The target was the protein with UniProt accession Q9VHN3, modelled with this sequence: MDPDDDLVLENEAEEIERLQLPEELKKPIDPEEEDERVARIEFNCSGCEMHEMVHYFGRKPPFALGVIYPEDNYVMRDPFQPPPPRWQSKPEYYIAMGTKCSICSKTVCKDPGCSFYYTASFCLPCGKEELKNWPPEAQARIRKQMSVSQGRQT

The starting minibinder had 102 residues: QPSETVIVIIVGDDPEELEEALEEIVEEAERLGLRFIKMKMDGRIIVLVRNLDERDAERIAELAEELAEELGVEVVVEIVEGLSEIEAFMLAYELLMELEEE

Modelled complex:
């Protein structure tokens, strides 16, 4: 048994600090709002080592002020940018981490070394096969994007 | 060649005209295979079209201007490069707020 756990004086310090906050922050935390801020969805990019817990998967993240994606996205609240106070009517910062490949359904981040987009998102292996079927202008654009990304890899 | 983003801000009083303008821009982006994100607020629509070259950006901008004249909606178009999605969205939001301050 850890003796430090018996010292619950830390709860009083948190209460005092909470009471010193501005009035809009003195209200009890809405339990529904606290639950929405917990990242419960696992995001694992199949193209790199990126692993994160995110807050939402879908097309309309509720915390991203009216944003609608053309396809499902893994979206997280920015952990380094606190939400603005309600009286400031400003959008909250968010990060769209990635999506699922339209062919194989593997999860991929938005890094051009892991995925690219033409009408839908593709992981590199699936996208390279689909690329052959696209108009020549689209092929040239995507191959150029891919060559810049691969030039950064050693 | 750097990727560009076209920011299209559409403002109007008639929801049907706003939705029609949005649908036309999205259809053109889809015909070109371009990534887009749309954003709806009361009486306002923002569309981000991303990963396009200068020629496609000009086509989207021209379409937006034509729709403004045809439908009587107000349109602001900004073409930017080197911005992330959230940076482009925040710029679009700032431009919208400037419109409302006038």
């Amino acid at each position: 048994m850890d003796p430090d756990d018996d010292l619950v004086l830390e709860n009083e310090a948190e209460e005092i600090e909470r009471l010193q906050l501005p009035e809009e922050l003195k209200k009890p935390i809405d339990p529904e709002e606290e639950d929405e801020r917990v990242a419960r969805i696992e995001f694992n990019c199949s193209g790199c080592e990126m692993h994160e817990m995110v807050h939402y998967f879908g097309r309309k993240p509720p915390f991203a002020l009216g944003v609608i994606y053309p396809e499902d996205n893994y979206v997280m609240r920015d952990p380094f940018q606190p939400p603005p106070p309600r009286w400031q009517s400003k959008p909250e910062y968010y990060i769209a981490m990635g999506t699922k490949c339209s062919i194989c359904s593997k999860t991929v981040c938005k890094d051009p070394g892991c995925s690219f987009y033409y009408t839908a998102s593709f992981c590199l292996p699936c996208g390279k096969e689909e690329l052959k079927n696209w108009p020549p202008e689209a092929q040239a654009r995507i191959r150029k994007q891919m060559s810049v990304s691969q030039g950064r890899q050693t | 060649q750097p990727s560009e983003t076209v920011i299209v801000i559409i403002v109007g009083d008639d929801p049907e005209e706003l939705e029609e303008a949005l649908e036309e821009i999205v259809e053109e982006a889809e015909r070109l295979g371009l990534r887009f994100i749309k954003m709806k607020m009361d009486g306002r629509i923002i569309v981000l079209v991303r990963n396009l070259d200068e020629r496609d950006a000009e086509r989207i901008a021209e379409l937006a201007e034509e729709l403004a004249e045809e439908l009587g909606v107000e349109v602001v178009v900004e073409i930017v490069e080197g911005l992330s999605e959230i940076e482009a969205f925040m710029l679009a939001y700032e431009l919208l707020m400037e419109l409302e301050e006038e």

The site consisted mainly of target loops. Strand 2 of the binder ran along target Leu65 to Pro70, making backbone hydrogen bonds with Gly66 and Ile68. Binder helix 3 lay against target Ser89 to Tyr94, and the loop before strand 2 met target Tyr117 and Thr119. All structures here were predicted, and the binding outcomes were computed from them rather than measured. The starting design served as the first lead.

## Design 1: E85F

The E85F mutation greatly reduced predicted binding relative to the current lead. Binder Glu85, in helix 3, had hydrogen-bonded to target Tyr69 and Tyr94 while resting against Tyr69. With phenylalanine, the binder could not be placed reliably on the target. A phenyl ring cannot replace a carboxylate as a partner for tyrosine hydroxyls, which probably explains the loss. Glu85 was retained.

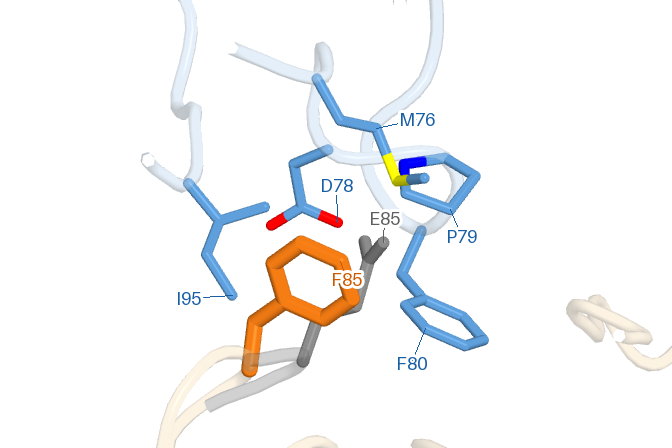
E85F, with the old binder laid onto the new pose, the old side chain gray, the new one orange, and target Met76, Asp78, Pro79, Phe80 and Ile95 blue. Each close-up shows one of several predicted models, with close polar atoms joined by dashes; the description keeps to bonds found in a majority of the models.

## Design 2: M39Y

The predicted consequence of M39Y was probably weaker binding. Binder Met39, in strand 2, had lain against target Gly66 and Val67. Tyrosine kept the Val67 contact and added a hydrogen bond to target Tyr94, but lost Gly66. Its rigid ring may have fitted poorly so close to the target backbone, and the mutation was dropped.

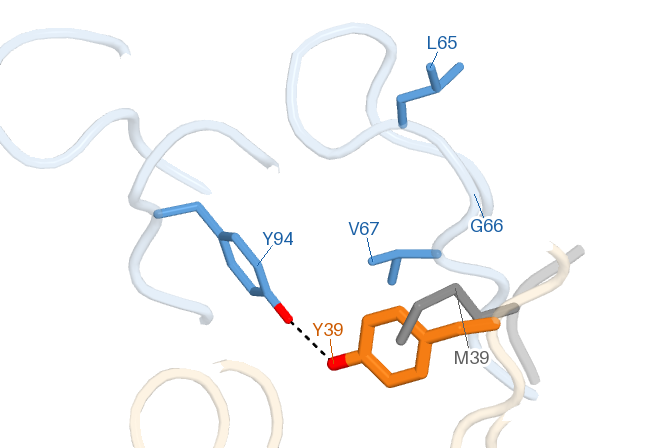
M39Y with target Leu65, Gly66, Val67 and Tyr94.

## Design 3: M41I

With M41I, the design was predicted to outperform the current lead. Binder Met41, farther along strand 2, had only grazed target Leu65, whereas isoleucine packed against it. A branched, less flexible side chain plausibly offered this leucine a firmer nonpolar surface. M41I was carried forward.

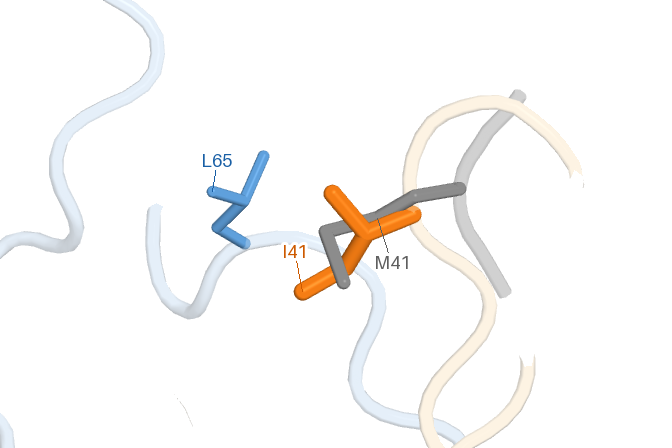
M41I with target Leu65.

## Design 4: I86R

Introducing I86R reduced modelled binding relative to the current lead. Binder Ile86, in helix 3, had rested on target Tyr93 and Tyr94. Arginine instead contacted target Ile95 and formed a salt bridge with Asp78. Elsewhere, binder Lys40 and Ile41 lost their packing against target Ile68 and Leu65, respectively. The new charge pair apparently did not repay the lost nonpolar contacts, so Ile86 stayed.

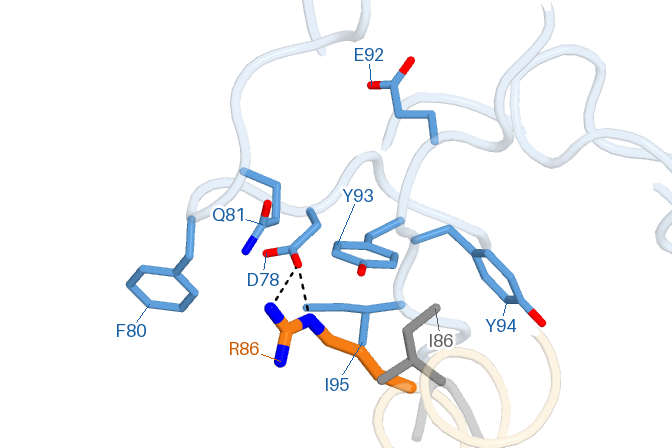
I86R with target residues including Asp78, Tyr93, Tyr94 and Ile95.

## Design 5: G33W

G33W resulted in far weaker predicted binding. Binder Gly33, in the loop before strand 2, had made a backbone hydrogen bond with target Thr119. The tryptophan design yielded no trustworthy bound arrangement. Glycine permits close approach and unusual backbone angles, either of which this loop may have needed. The current lead was unchanged.

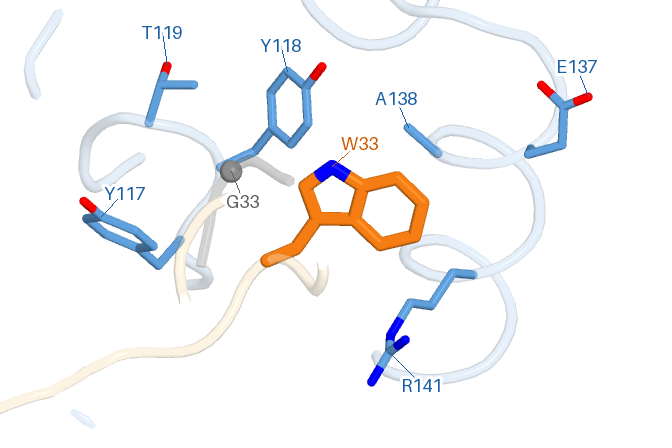
G33W with target residues including Tyr117, Tyr118, Thr119 and Arg141.

## Design 6: K38I

Once K38I was made, the current lead was surpassed in predicted binding. Binder Lys38, in strand 2, had held its positive charge near target Arg59. Isoleucine removed that pairing while preserving both the backbone hydrogen bond and the packing with target Ile68. Relief of charge repulsion was the likely benefit, and K38I joined M41I in the lead.

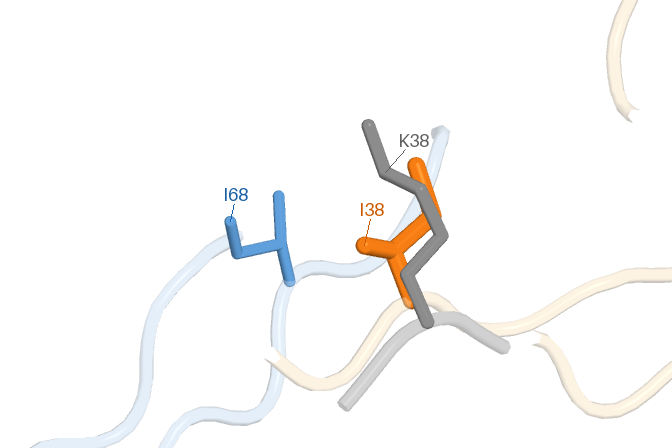
K38I with target Ile68.

## Design 7: L34E and R35I

Together, L34E and R35I sharply reduced computed binding relative to the current lead. In the binder loop, Leu34 had only brushed target Tyr117 and Arg141, while Arg35 had packed against Tyr117. Now Glu34 took up that packing, and Ile35 scarcely reached target Pro70 or Tyr117.

Binder Gly33 also lost its hydrogen bond to target Thr119, and binder Phe36 and Ile38 lost packing contacts. A disturbed loop seemed likely, although neither mutation could be blamed alone. Both were discarded.

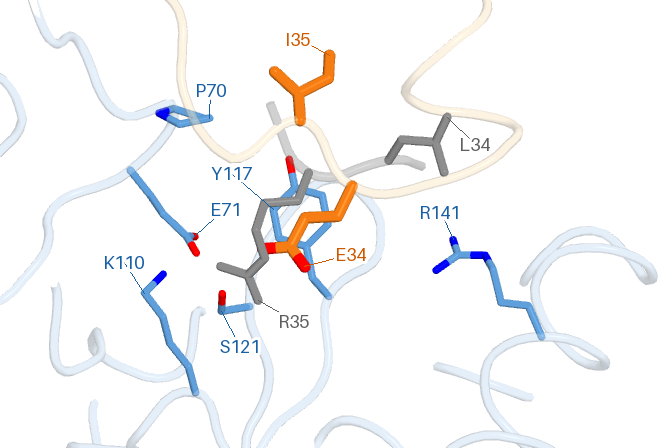
L34E and R35I with target residues including Pro70, Lys110, Tyr117 and Arg141.

## Design 8: M39L and I86E

The consequence of M39L with I86E was weakened binding in the prediction. Binder Leu39 made only glancing contact with target Gly66 and Val67, where methionine had packed against Val67. Binder Glu86 kept its contacts with target Tyr93 and Tyr94 and hydrogen-bonded to the Tyr94 backbone, but sat beside the negative charge of target Asp78. Looser strand packing, repulsion or both could have been responsible. Neither mutation was kept.

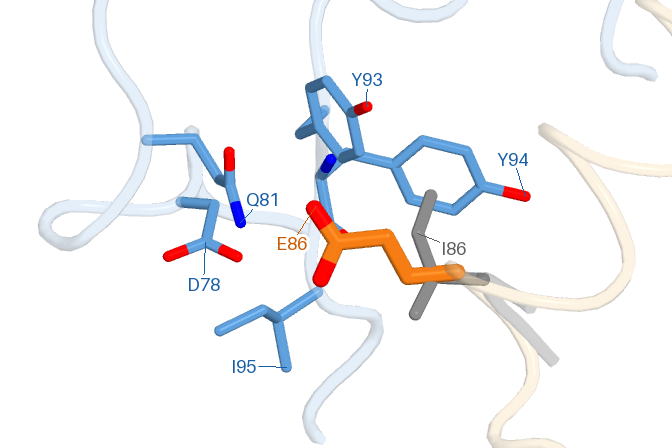
I86E with target Asp78, Gln81, Tyr93, Tyr94 and Ile95.

## Design 9: I86Y and Y93V

When I86Y and Y93V were combined, the current lead remained by far the better predicted binder. In helix 3, binder Tyr93 had contacted target Leu65 and Pro91 and hydrogen-bonded to the backbone of Ser89. The shorter valine kept only Pro91. Binder Tyr86 still lay on target Tyr93 and Tyr94, adding contact with Glu92 and a hydrogen bond to the Pro91 backbone.

The binder also shifted on the target. Losing the reach and hydroxyl of binder Tyr93 was a plausible cause, but neither mutation was tested separately, and both were dropped.

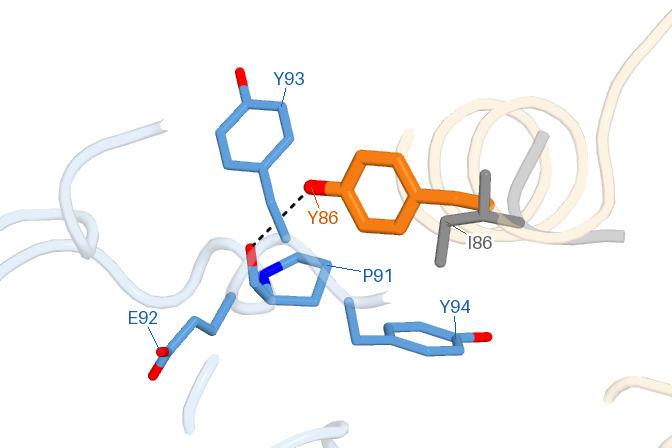
I86Y with target Pro91, Glu92, Tyr93 and Tyr94.

## Design 10: R35M and M39I

The pair R35M and M39I slightly improved predicted binding over the current lead. Binder Met35 kept the contact with target Tyr117, added Pro70 and removed a positive charge from beside target Lys110. Binder Ile39 touched both target Gly66 and Val67, where the lead's methionine had packed only against Val67. Binder Glu85, however, lost a salt bridge to target Lys110. Either mutation might have supplied the small net gain, and both were carried forward.

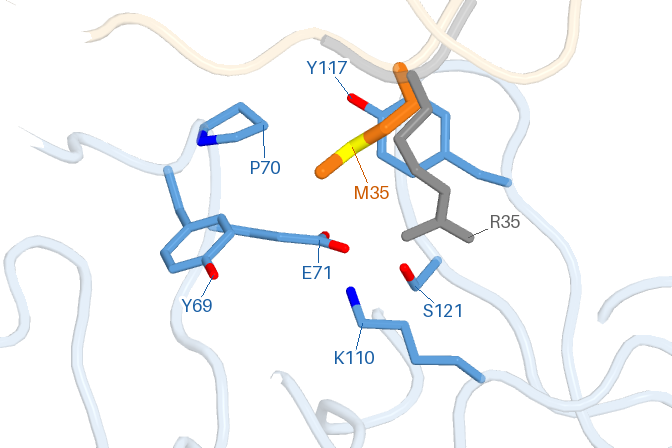
R35M with target residues including Pro70, Lys110 and Tyr117.

## Design 11: I38F

I38F led to much weaker modelled binding. Like isoleucine, binder Phe38 packed against target Ile68 and hydrogen-bonded to its backbone. The losses lay farther along strand 2: binder Lys40 gave up its backbone bond to target Gly66 and its contact with Ile68, and binder Ile41 left target Leu65. The larger ring may have levered the strand away. Ile38 was retained.

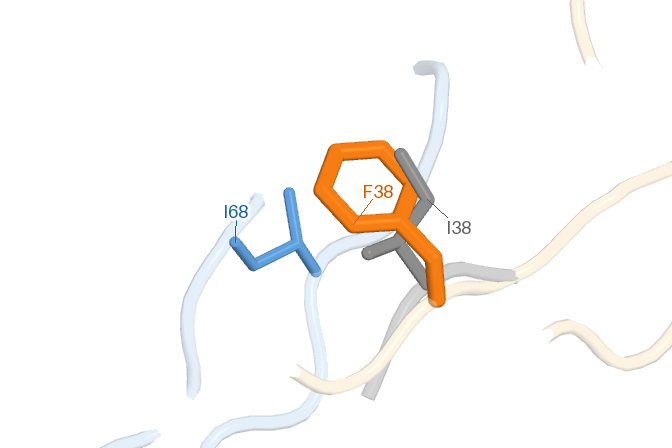
I38F with target Ile68.

## Design 12: M35R and I38G

With M35R and I38G in place, the design fell far short of the current lead in predicted binding. Binder Arg35 returned a positive charge to the vicinity of target Lys110 and lost contact with Pro70. Binder Gly38 kept the backbone bond to target Ile68 but had no side chain to pack there. Glycine also tends to destabilize strands, making I38G the likelier cause, although this design did not separate the two. Neither was adopted.

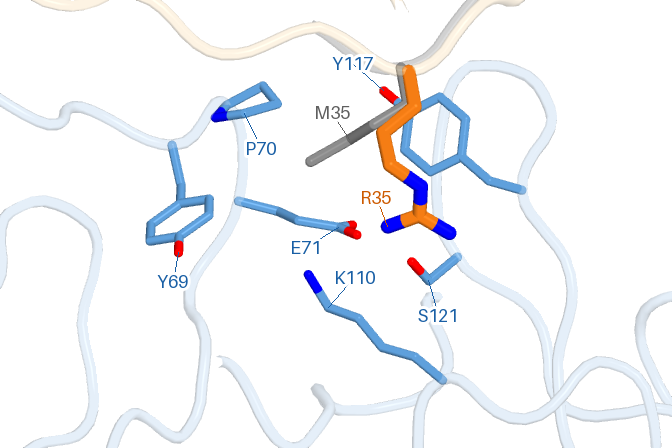
M35R with target residues including Pro70, Lys110 and Tyr117.

## Design 13: P2E

P2E did essentially nothing to computed binding relative to the current lead. Binder position 2, in the N-terminal loop, made no persistent target contact as either proline or glutamate, which probably explains its tolerance. Contacts gained elsewhere, including a hydrogen bond from binder Gln1 to target Lys144, brought no evident benefit. Pro2 stayed.

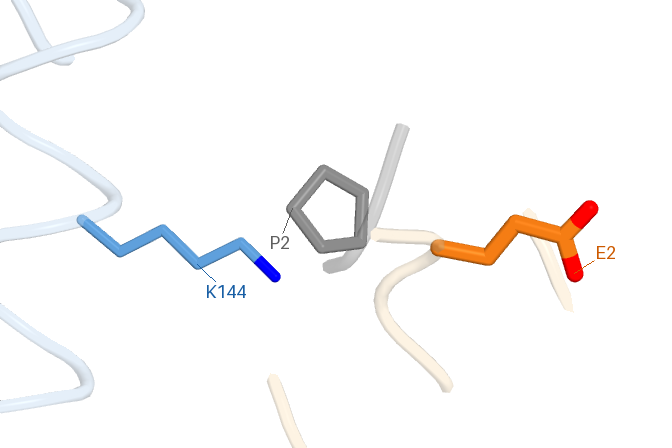
P2E with target Lys144.

## Design 14: I86W

The predicted consequence of I86W was preserved binding. Binder Trp86 kept the contacts with target Tyr93 and Tyr94 and extended to Pro91 and Glu92, while binder Met90 lost its contact with target Tyr93. The large ring apparently redistributed the packing without improving it, and the current lead stood.

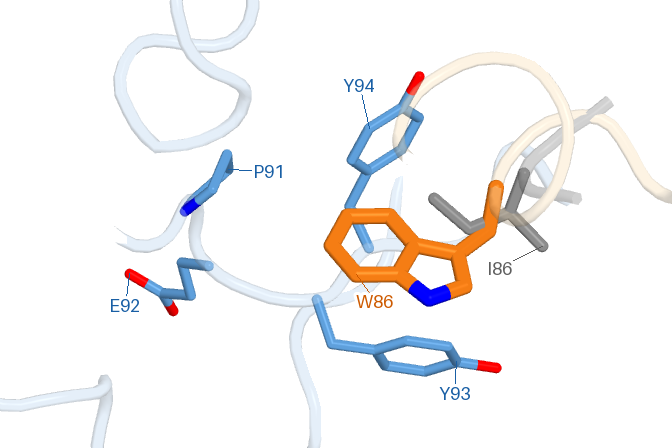
I86W with target Pro91, Glu92, Tyr93 and Tyr94.

## What the predictions favored

Design 10 was the best overall. It carried R35M, K38I, M39I and M41I, and was predicted to bind far better than the start, with a confidently modelled interface.

Its sequence was: QPSETVIVIIVGDDPEELEEALEEIVEEAERLGLMFIIIKIDGRIIVLVRNLDERDAERIAELAEELAEELGVEVVVEIVEGLSEIEAFMLAYELLMELEEE

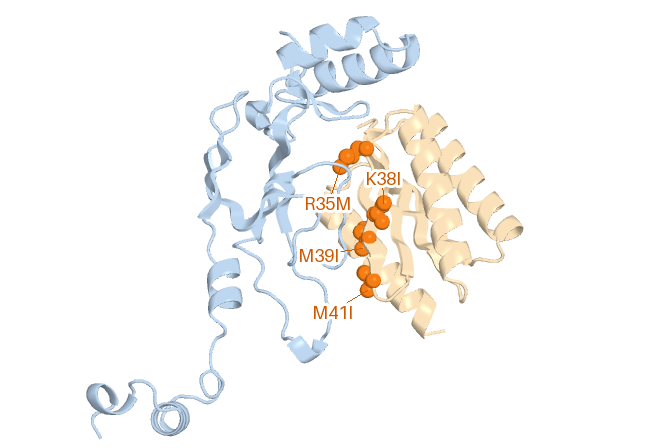
The final complex, with the target pale blue, the binder pale orange and the side chains that differ from the start as orange spheres.

The predictions favored a binder strand whose backbone paired with target Ile68 and Gly66 through positions 38 and 40, with compact hydrophobic isoleucines at 38, 39 and 41. In the preceding loop they favored glycine at 33 and, less certainly, methionine at 35. On helix 3, the preferred residues were glutamate at 85 to accept hydrogen bonds from target Tyr69 and Tyr94, a hydrophobic isoleucine or tryptophan at 86, and probably tyrosine at 93.

The features to avoid in the binder were bulk at 33, aromatic rings at 38, 85 and probably 39, and a positive charge near target Arg59. Charge at 86 and glycine at 38 also appeared unfavorable, though part of that evidence came from paired mutations. An added hydrogen bond or salt bridge did not ensure better predicted binding when existing packing was lost.